Mutating a minibinder against a Helicobacter bizzozeronii SPOR domain-containing protein

The target is a SPOR domain-containing protein from Helicobacter bizzozeronii.

Target sequence, possibly one domain of the protein: VPTPIPQNPAPKALSAPSIPKGFYLQVGVFSKTPNPHFLEQIKQYPHQVQEINGQKRYLIGPYANREQADAQIAPITEHIGKPVHVEIK

Starting binder sequence: NEEEKKDLNKFKKFLAENGYKASKSSPKEAAKQLVAIIKKNGKKLAQLLGGKPISDEKLEEIIELVEAAGPYAEPEDYVKTIKEVLNQ

Structure prediction before any mutation:
Amino acid sequence: VPTPIPQNPAPKALSAPSIPKGFYLQVGVFSKTPNPHFLEQIKQYPHQVQEINGQKRYLIGPYANREQADAQIAPITEHIGKPVHVEIK
Amino acid sequence: NEEEKKDLNKFKKFLAENGYKASKSSPKEAAKQLVAIIKKNGKKLAQLLGGKPISDEKLEEIIELVEAAGPYAEPEDYVKTIKEVLNQ
């Protein structure tokens, strides 16, 4: 039986009501239009946008566990910037 | 609003007093300067913005979230991020 991938990247409207559960790496925070260079960087990764208190937070993921997210910190740091872990429960 | 303008001005003054030169640096270099200044003097910044001293743990949280806001974040986004930690 095929198990649904915990990372559910299926296309959704920009303001999807929920973010798939899992581990994420947050790399950008913008209360206004995000910088175009950041947008070019982030589109190379599966990601979600979480809007809280008027700020859009860009979350790379999901990853199945903390260890898989950790493995991506170094390459993401080199490409975009040092992320912070976020777990969506 | 008036409080956000005051906080932003305090942040910009703090950065200037600590040698921040964003206009002469690439976004990545400017962000590195900003993080380094907060690592060195972030407890002073926290007292300026929040009016009270903070723990080492709270400072580390601020540093992590400022780094994660990234090189393309605006000054108001850094301040908003810091204030959210201070108001917890």

All structures and effects on binding here are computed predictions, not measurements.

Trial 1 makes two mutations in the binder, p.Lys28Arg and p.Ile63Ala. Lys28, on helix 2, grazes the target's Glu78, His79 and Ile80, while Ile63, on helix 3, has no consistent contact with the target. Predicted binding under this pair is severely impaired. The variant cannot be placed reliably on the target, so there are no new contacts to interpret. Trimming isoleucine to alanine could loosen the binder's own packing, but the two effects cannot be separated. The starting design remains the running best.

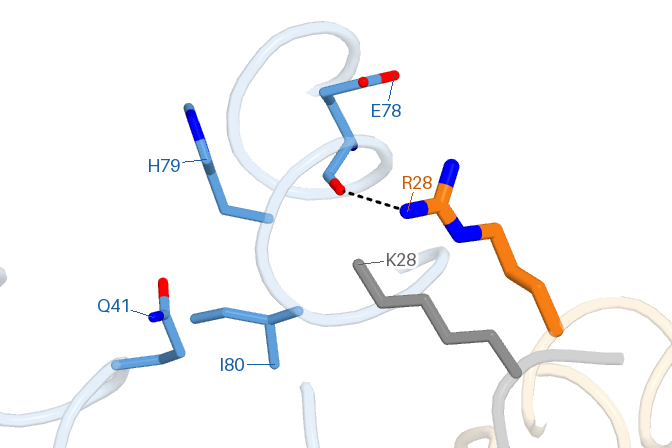
Binder mutation p.Lys28Arg, with the old side chain in gray, the new one in orange, and target Gln41, Glu78, His79 and Ile80 in blue. Throughout, dashed lines are the polar contacts of just the one model drawn; the text follows the consensus of the predictions, so the two can differ.

Trial 2 tests p.Ala73Ile in the loop between binder helices 3 and 4, where alanine brushes the target's Val29 and Phe30. Should it be adopted, the target is expected to be held far more weakly. No dependable bound arrangement emerges, and the mutation is dropped. A bulky, branched side chain may not fit this close to the target, or may distort the loop.

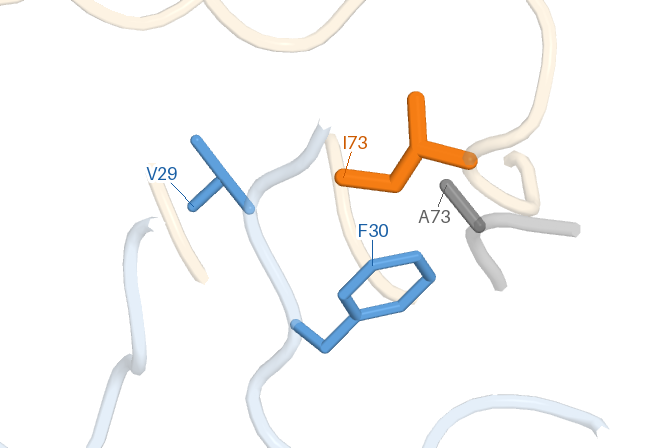
Binder mutation p.Ala73Ile beside target Val29 and Phe30.

Trial 3 pairs p.Lys28Arg with p.Leu48Ile, both on binder helix 2. Lys28 lightly touches target residues Glu78 to Ile80, and Leu48 has no regular partner on the target. Against the running best, this variant's computed affinity is much lower. Its position on the target is uncertain, so contacts cannot explain why two conservative substitutions cost so much. The pair is set aside.

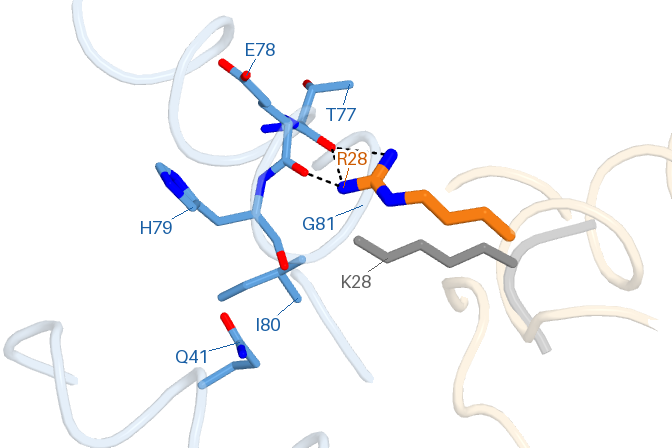
Binder mutation p.Lys28Arg with target Gln41 and Thr77 through Gly81.

Trial 4 combines p.Lys28Arg with p.Glu84Phe. Binder Lys28 has only its glancing contacts, whereas Glu84, on helix 4, forms a salt bridge with the target's Arg57. Together the mutations greatly improve predicted binding, and the variant becomes the running best.

Arg28 now hydrogen-bonds to the backbone of target Thr77 and Glu78, and Phe84 lies against target Ile52 and Asn53. Elsewhere, binder Asp77 settles against target Ser31 and binder Lys80 gains a backbone hydrogen bond to target Asn53, while binder Glu67 loses its salt bridge with target Lys82. Arginine is well suited to donating hydrogen bonds to carbonyls near the end of a helix, and an aromatic ring can cover a nonpolar side chain such as isoleucine. These gains plausibly outweigh the lost salt bridges, though neither mutation can be credited alone.

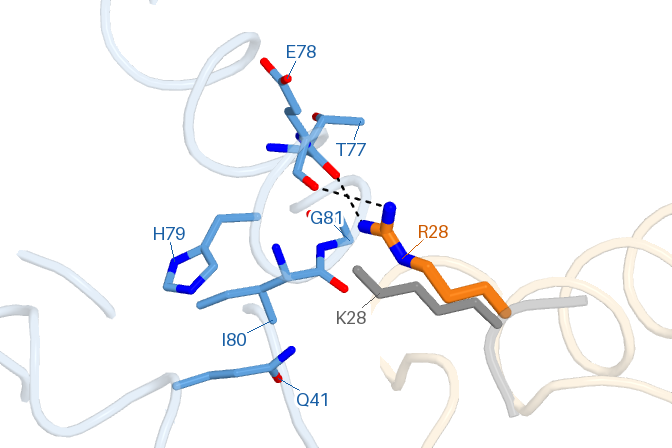
Binder mutation p.Lys28Arg near target Gln41, Thr77, Glu78, His79, Ile80 and Gly81.

Trial 5 introduces p.Arg28Glu, p.Thr81Ile and p.Phe84Glu. Binder Arg28 and Phe84 make the contacts just described, and Thr81, on helix 4, skims target Val29 and Gln55. Modelled binding under these mutations is badly impaired. No trustworthy complex results, and the running best stands. Glutamate cannot donate arginine's hydrogen bonds or replace phenylalanine's nonpolar surface, which may explain the loss, although Ile81 could also contribute.

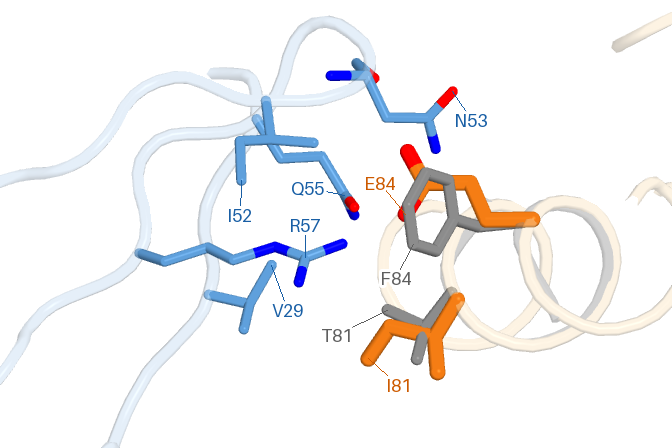
Binder mutations p.Phe84Glu and p.Thr81Ile, overlaid on the earlier design's pose, with target Val29, Ile52, Asn53, Gln55 and Arg57.

Trial 6 makes p.Glu76Asp on binder helix 4, where glutamate forms a salt bridge with the target's Lys32. With this mutation, the target is predicted to be held much more weakly, so Glu76 stays. Asp76 only grazes target Ser31, and binder Tyr72 loses contact with target Phe38, although binder Glu67 regains its bridge to target Lys82. Aspartate keeps the charge but is one methylene shorter, which suggests that reach matters here.

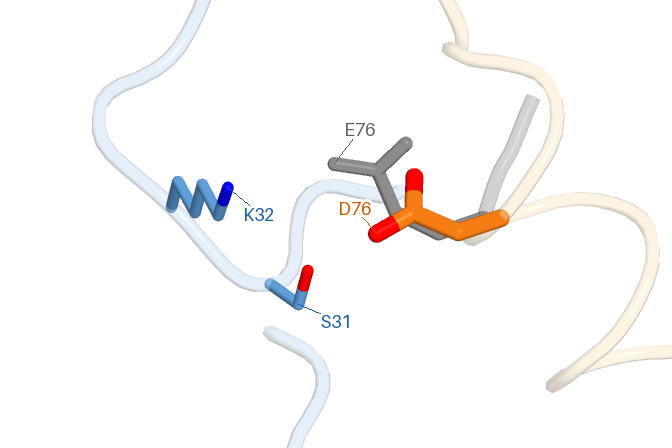
Binder mutation p.Glu76Asp beside target Ser31 and Lys32.

Trial 7 tests p.Ala68Gln on binder helix 3. Ala68 nestles against target Pro83 and Val84, and its backbone hydrogen-bonds to the backbone of target Gly28. The variant's predicted affinity is far lower than that of the running best. It finds no reliable placement and is discarded. A hydrogen bond between backbones requires the chains to approach closely, probably leaving too little room for glutamine.

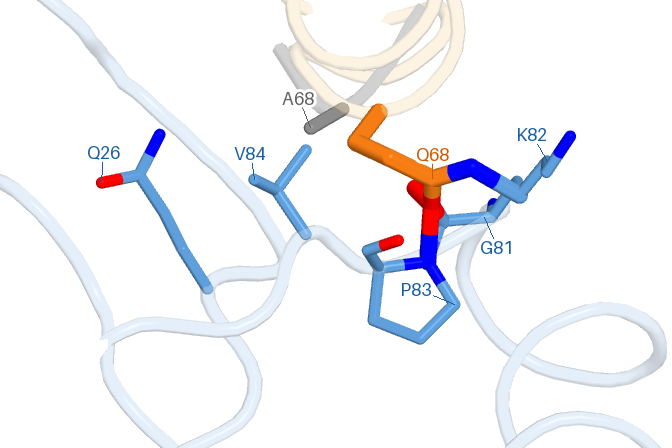
Binder mutation p.Ala68Gln with target Gln26, Gly81, Lys82, Pro83 and Val84.

Trial 8 brings together p.Glu67Tyr, p.Pro71Arg and p.Thr81Phe. Binder Glu67, on helix 3, rests against target Lys82, while the loop residue Pro71 brushes target Ile80 and Thr81 brushes target Val29 and Gln55. The combination sharply weakens computed binding and is not kept. The bound geometry is unresolved. Three larger side chains may crowd the interface, and losing proline may loosen the loop, but no single cause can be picked out.

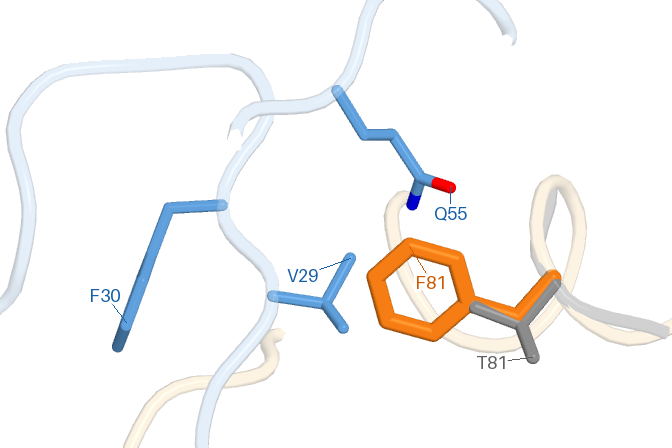
Binder mutation p.Thr81Phe, overlaid on the earlier design's pose, with target Val29, Phe30 and Gln55.

Trial 9 applies p.Ala69Ile, p.Pro71Glu and p.Lys80Met. Binder Ala69, on helix 3, sits against target Val29, and Pro71 just reaches target Ile80. Binder Lys80, on helix 4, lies along target Gln55 and makes its backbone hydrogen bond to target Asn53. Predicted binding under this set is heavily impaired, and all three are dropped. Without a credible complex the cause is open: crowding at position 69, a more flexible loop and the shift toward negative charge are all candidates.

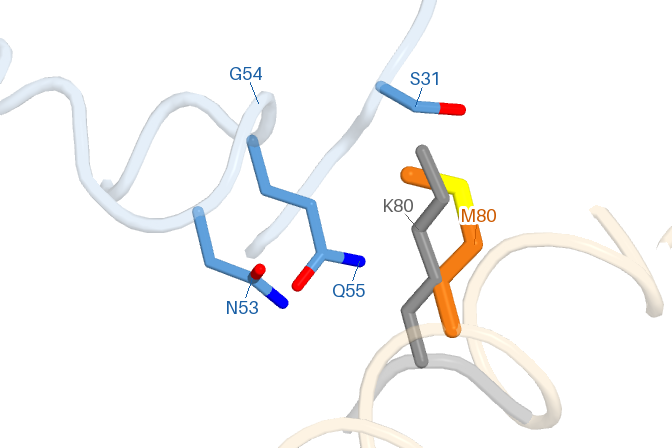
Binder mutation p.Lys80Met near target Ser31, Asn53, Gly54 and Gln55.

Trial 10 makes p.Gln33Asn and p.Leu48Ile, at binder helix 2 positions that do not consistently meet the target. Should they be adopted, the target is expected to be held about equally tightly. Neither new residue engages the target, though the salt bridge from binder Glu67 to target Lys82 reappears. These conservative changes seem to be tolerated in this background, but the running best is unchanged.

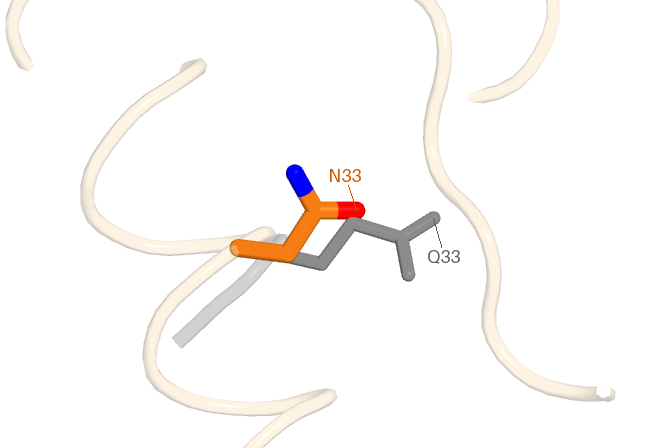
Binder mutation p.Gln33Asn, with no target residue near enough to draw.

Trial 11 combines p.Asn9Lys, p.Leu48Ile and p.Glu61Lys, on binder helices 1, 2 and 3 respectively. None of the old residues keeps a contact with the target. This variant's computed affinity is higher than that of the running best, and all three mutations are carried forward. Lys61 now grazes target Val84, while Lys9 and Ile48 stay out of the interface. So faint a contact hardly explains the gain. The added positive charge or a subtle change in the binder's fold might be responsible.

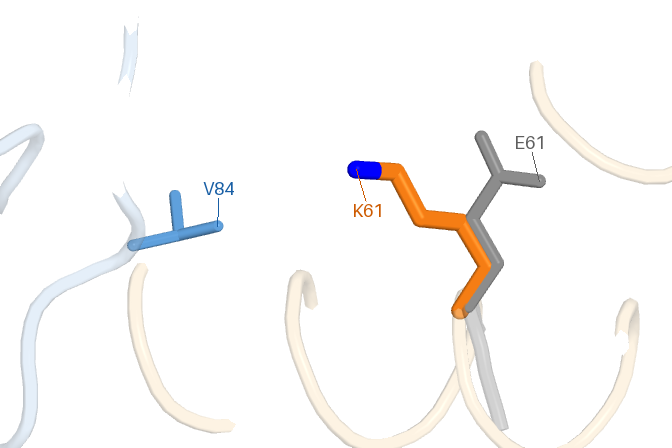
Binder mutation p.Glu61Lys beside target Val84.

Trial 12 tests p.Ala31Leu on binder helix 2, where alanine has no lasting contact with the target. The mutation improves predicted binding and joins the running best. Leu31 has no such contact either, so the interface offers no direct explanation. Perhaps the larger nonpolar side chain fills space between the binder's helices and steadies its binding face.

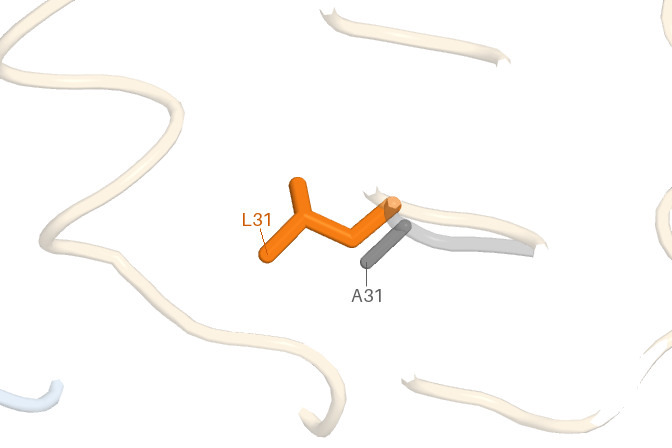
Binder mutation p.Ala31Leu, with no target residue close enough to show.

Trial 13 pairs p.Glu64Arg with p.Asp77Ser. Binder Glu64, on helix 3, leans on target Val84. Binder Asp77, on helix 4, fits against target Phe30 and Ser31 and makes side-chain and backbone hydrogen bonds with target Ser31 and Gln55. Modelled binding under the pair is greatly impaired. The variant has no convincing bound position and is rejected. Serine is probably too short to sustain aspartate's hydrogen-bond network, though the charge reversal at position 64 may share the blame.

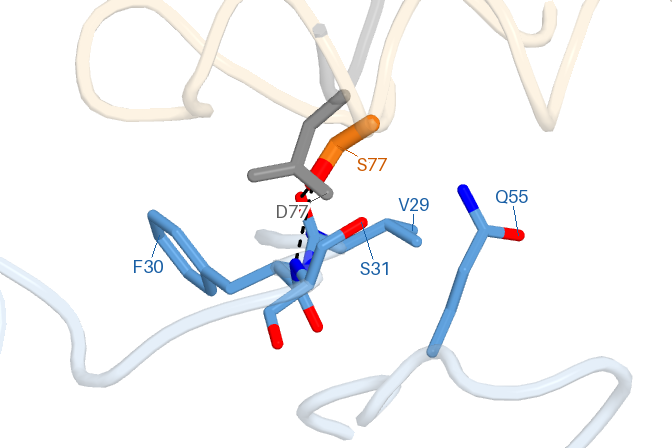
Binder mutation p.Asp77Ser with target Val29, Phe30, Ser31 and Gln55.

Trial 14 introduces p.Arg28Leu, p.Leu65Glu and p.Phe84Tyr. Binder Arg28 bonds to the backbone of target Thr77 and Glu78, Leu65 on helix 3 presses against target Val84, and Phe84 covers target Ile52 and Asn53. With these mutations, the target is predicted to be held far more weakly, so none is kept. Leu28 no longer engages the target, Glu65 only skims target Gln26, Arg57 and Val84, and Tyr84 retains the ring's contacts. Lost hydrogen bonds at position 28 and lost nonpolar packing at position 65 are therefore the likelier causes, although tyrosine is not tested alone.

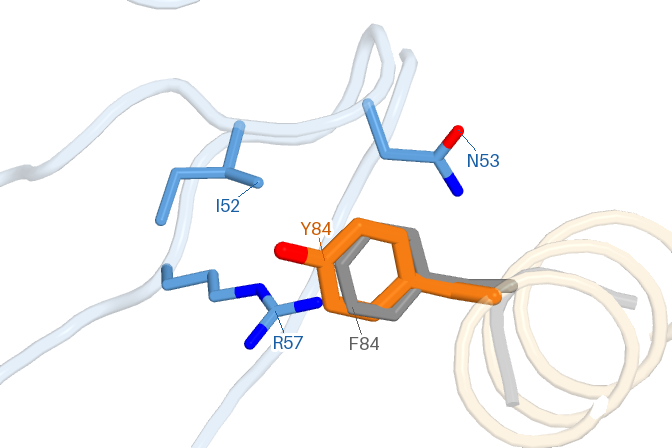
Binder mutation p.Phe84Tyr beside target Ile52, Asn53 and Arg57.

Trial 15 makes p.Ala69Met, replacing the binder methyl group that meets target Val29. Relative to the running best, predicted affinity is much lower. No clear docking arrangement is found, and alanine stays. Methionine, like the isoleucine in trial 9, is considerably larger, so the likely reading is that helix 3 lies too close to the target strand to accept the bulk.

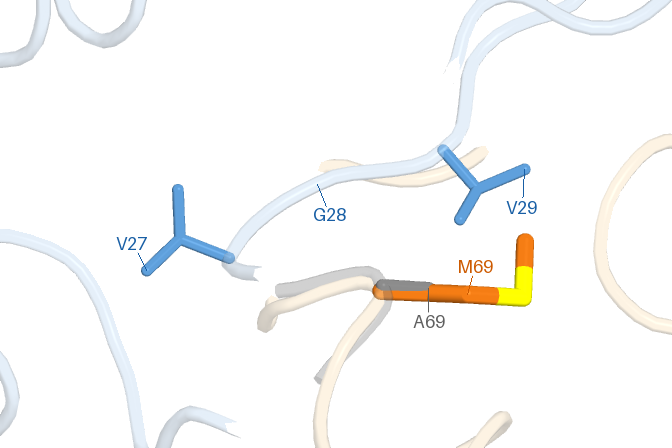
Binder mutation p.Ala69Met with target Val27, Gly28 and Val29.

Trial 16 combines p.Glu67Ala and p.Lys80Arg. In the running best, binder Glu67 again forms a salt bridge with target Lys82, and binder Lys80 contacts target Asn53 and Gln55. The pair strongly weakens computed binding and is dropped. The complex is too uncertain to read. Alanine cannot form the bridge, but an earlier running best managed without it, so lost packing at position 67 or a poor fit for arginine may also matter.

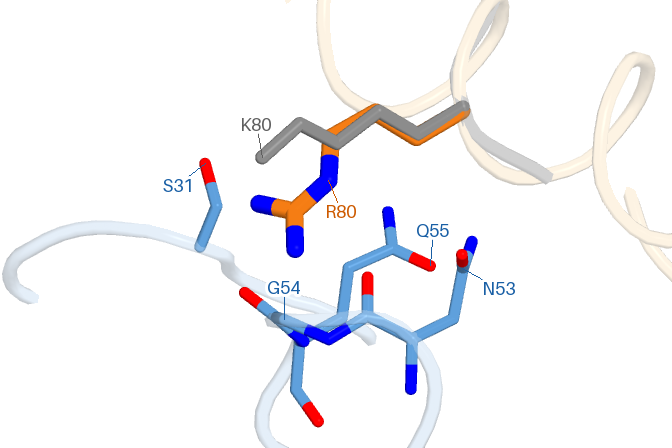
Binder mutation p.Lys80Arg, overlaid on the earlier design's pose, with target Ser31, Asn53, Gly54 and Gln55.

Trial 17 tests p.Lys80Gln alone, changing the binder lysine that lies along target Gln55 and has a backbone hydrogen bond to target Asn53. Predicted binding under this mutation is severely impaired, and lysine is retained. Gln80 still rests on target Gln55 and even hydrogen-bonds to it, but the bond to Asn53 disappears. Binder Asp77 also loses its hydrogen bond to target Gln55 and its packing against target Ser31. Glutamine may be competing for Gln55, showing how a new hydrogen bond can come at a neighbor's expense.

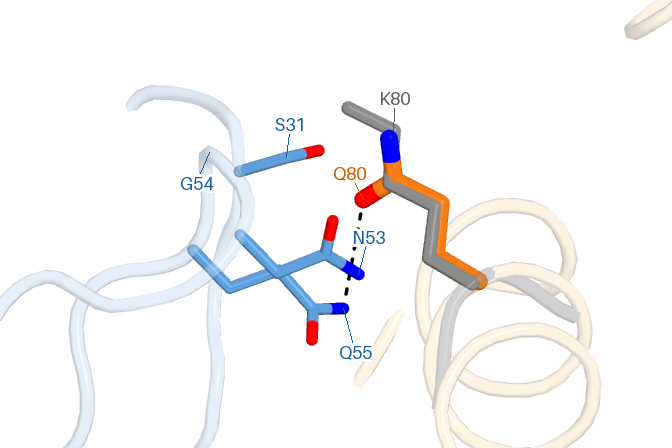
Binder mutation p.Lys80Gln near target Ser31, Asn53, Gly54 and Gln55.

Trial 18 makes p.Glu64Leu, where the binder's glutamate leans on target Val84. Should it be adopted, the target is expected to be held about as tightly as before. Leu64 touches Val84 only lightly, and binder Lys80 gains a contact with target Ser31. The negative charge at position 64 appears dispensable, which points toward p.Asp77Ser as the problem in trial 13 without clearing the arginine. The running best keeps Glu64.

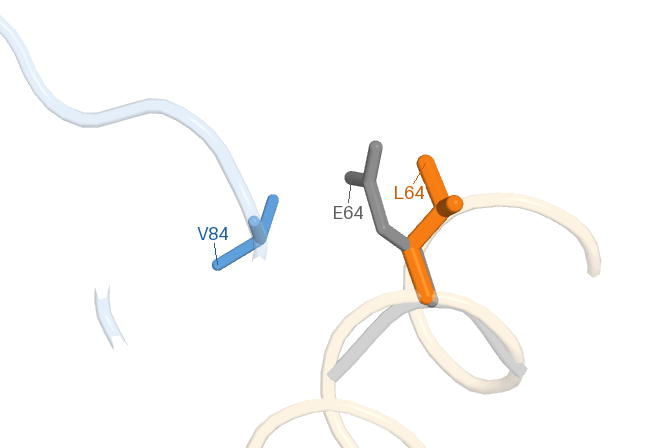
Binder mutation p.Glu64Leu beside target Val84.

Trial 19 tests p.Lys12Leu on binder helix 1, where lysine has no regular contact with the target. The mutation has essentially no effect on predicted binding and is not carried forward. Leu12 also stays clear of the interface, which probably explains why the swap matters so little.

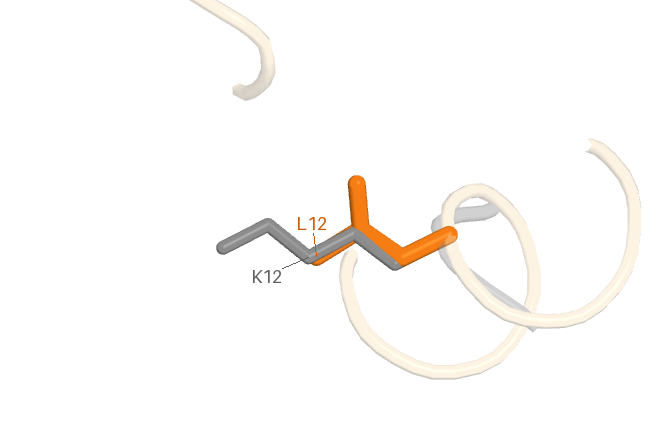
Binder mutation p.Lys12Leu, with no target residue within drawing distance.

The overall best is the design from trial 12, which carries p.Asn9Lys, p.Lys28Arg, p.Ala31Leu, p.Leu48Ile, p.Glu61Lys and p.Glu84Phe. It is predicted to bind far better than the starting design, and its interface is modelled with confidence.

Final binder sequence: NEEEKKDLKKFKKFLAENGYKASKSSPREALKQLVAIIKKNGKKLAQILGGKPISDEKLEKIIELVEAAGPYAEPEDYVKTIKFVLNQ

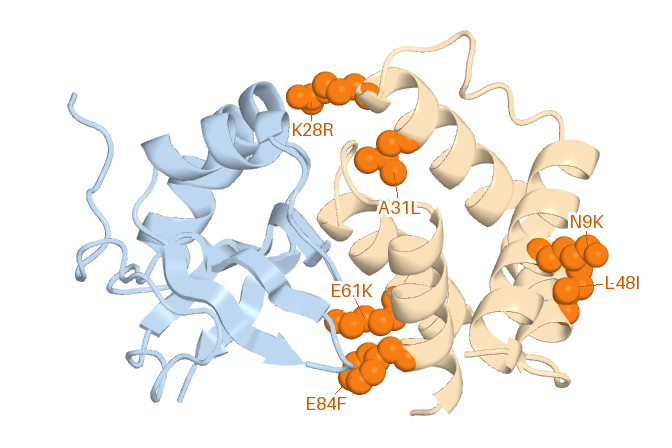
The whole final complex, with the target in pale blue, the binder in pale orange, and side chains that differ from the start as orange spheres.

Against this target, the predictions favor a binder whose helix 3 can approach closely. That means small side chains at Ala68 and Ala69, facing target Gly28, Val29, Pro83 and Val84, with nonpolar Leu65 against target Val84 and Glu67 beside target Lys82. In the following loop, the binder's aromatic Tyr72, never itself mutated, lies against target Phe30, Asn35, His37 and Phe38, and alanine is preferred over isoleucine at position 73.

On binder helix 4, the predictions favor Asp77 and Lys80 for the polar network with target Ser31, Asn53 and Gln55. They also prefer glutamate to aspartate at position 76, although its salt bridge is not among the final design's main contacts. An aromatic Phe84 over target Ile52 and Asn53 is favored together with a hydrogen-bond donor, Arg28, reaching the backbone of target Thr77 and Glu78.

The changes to avoid are added bulk at binder positions 68, 69 and 73, a shorter acid at 76 and glutamine at 80. Combined mutations also argue, less firmly, against charging Leu65 or replacing Arg28 or Asp77. Positions 12 and 64 tolerate leucine, while Leu31 and the combination of Lys9, Ile48 and Lys61 show that predicted binding can also improve through residues that make little or no contact with the target.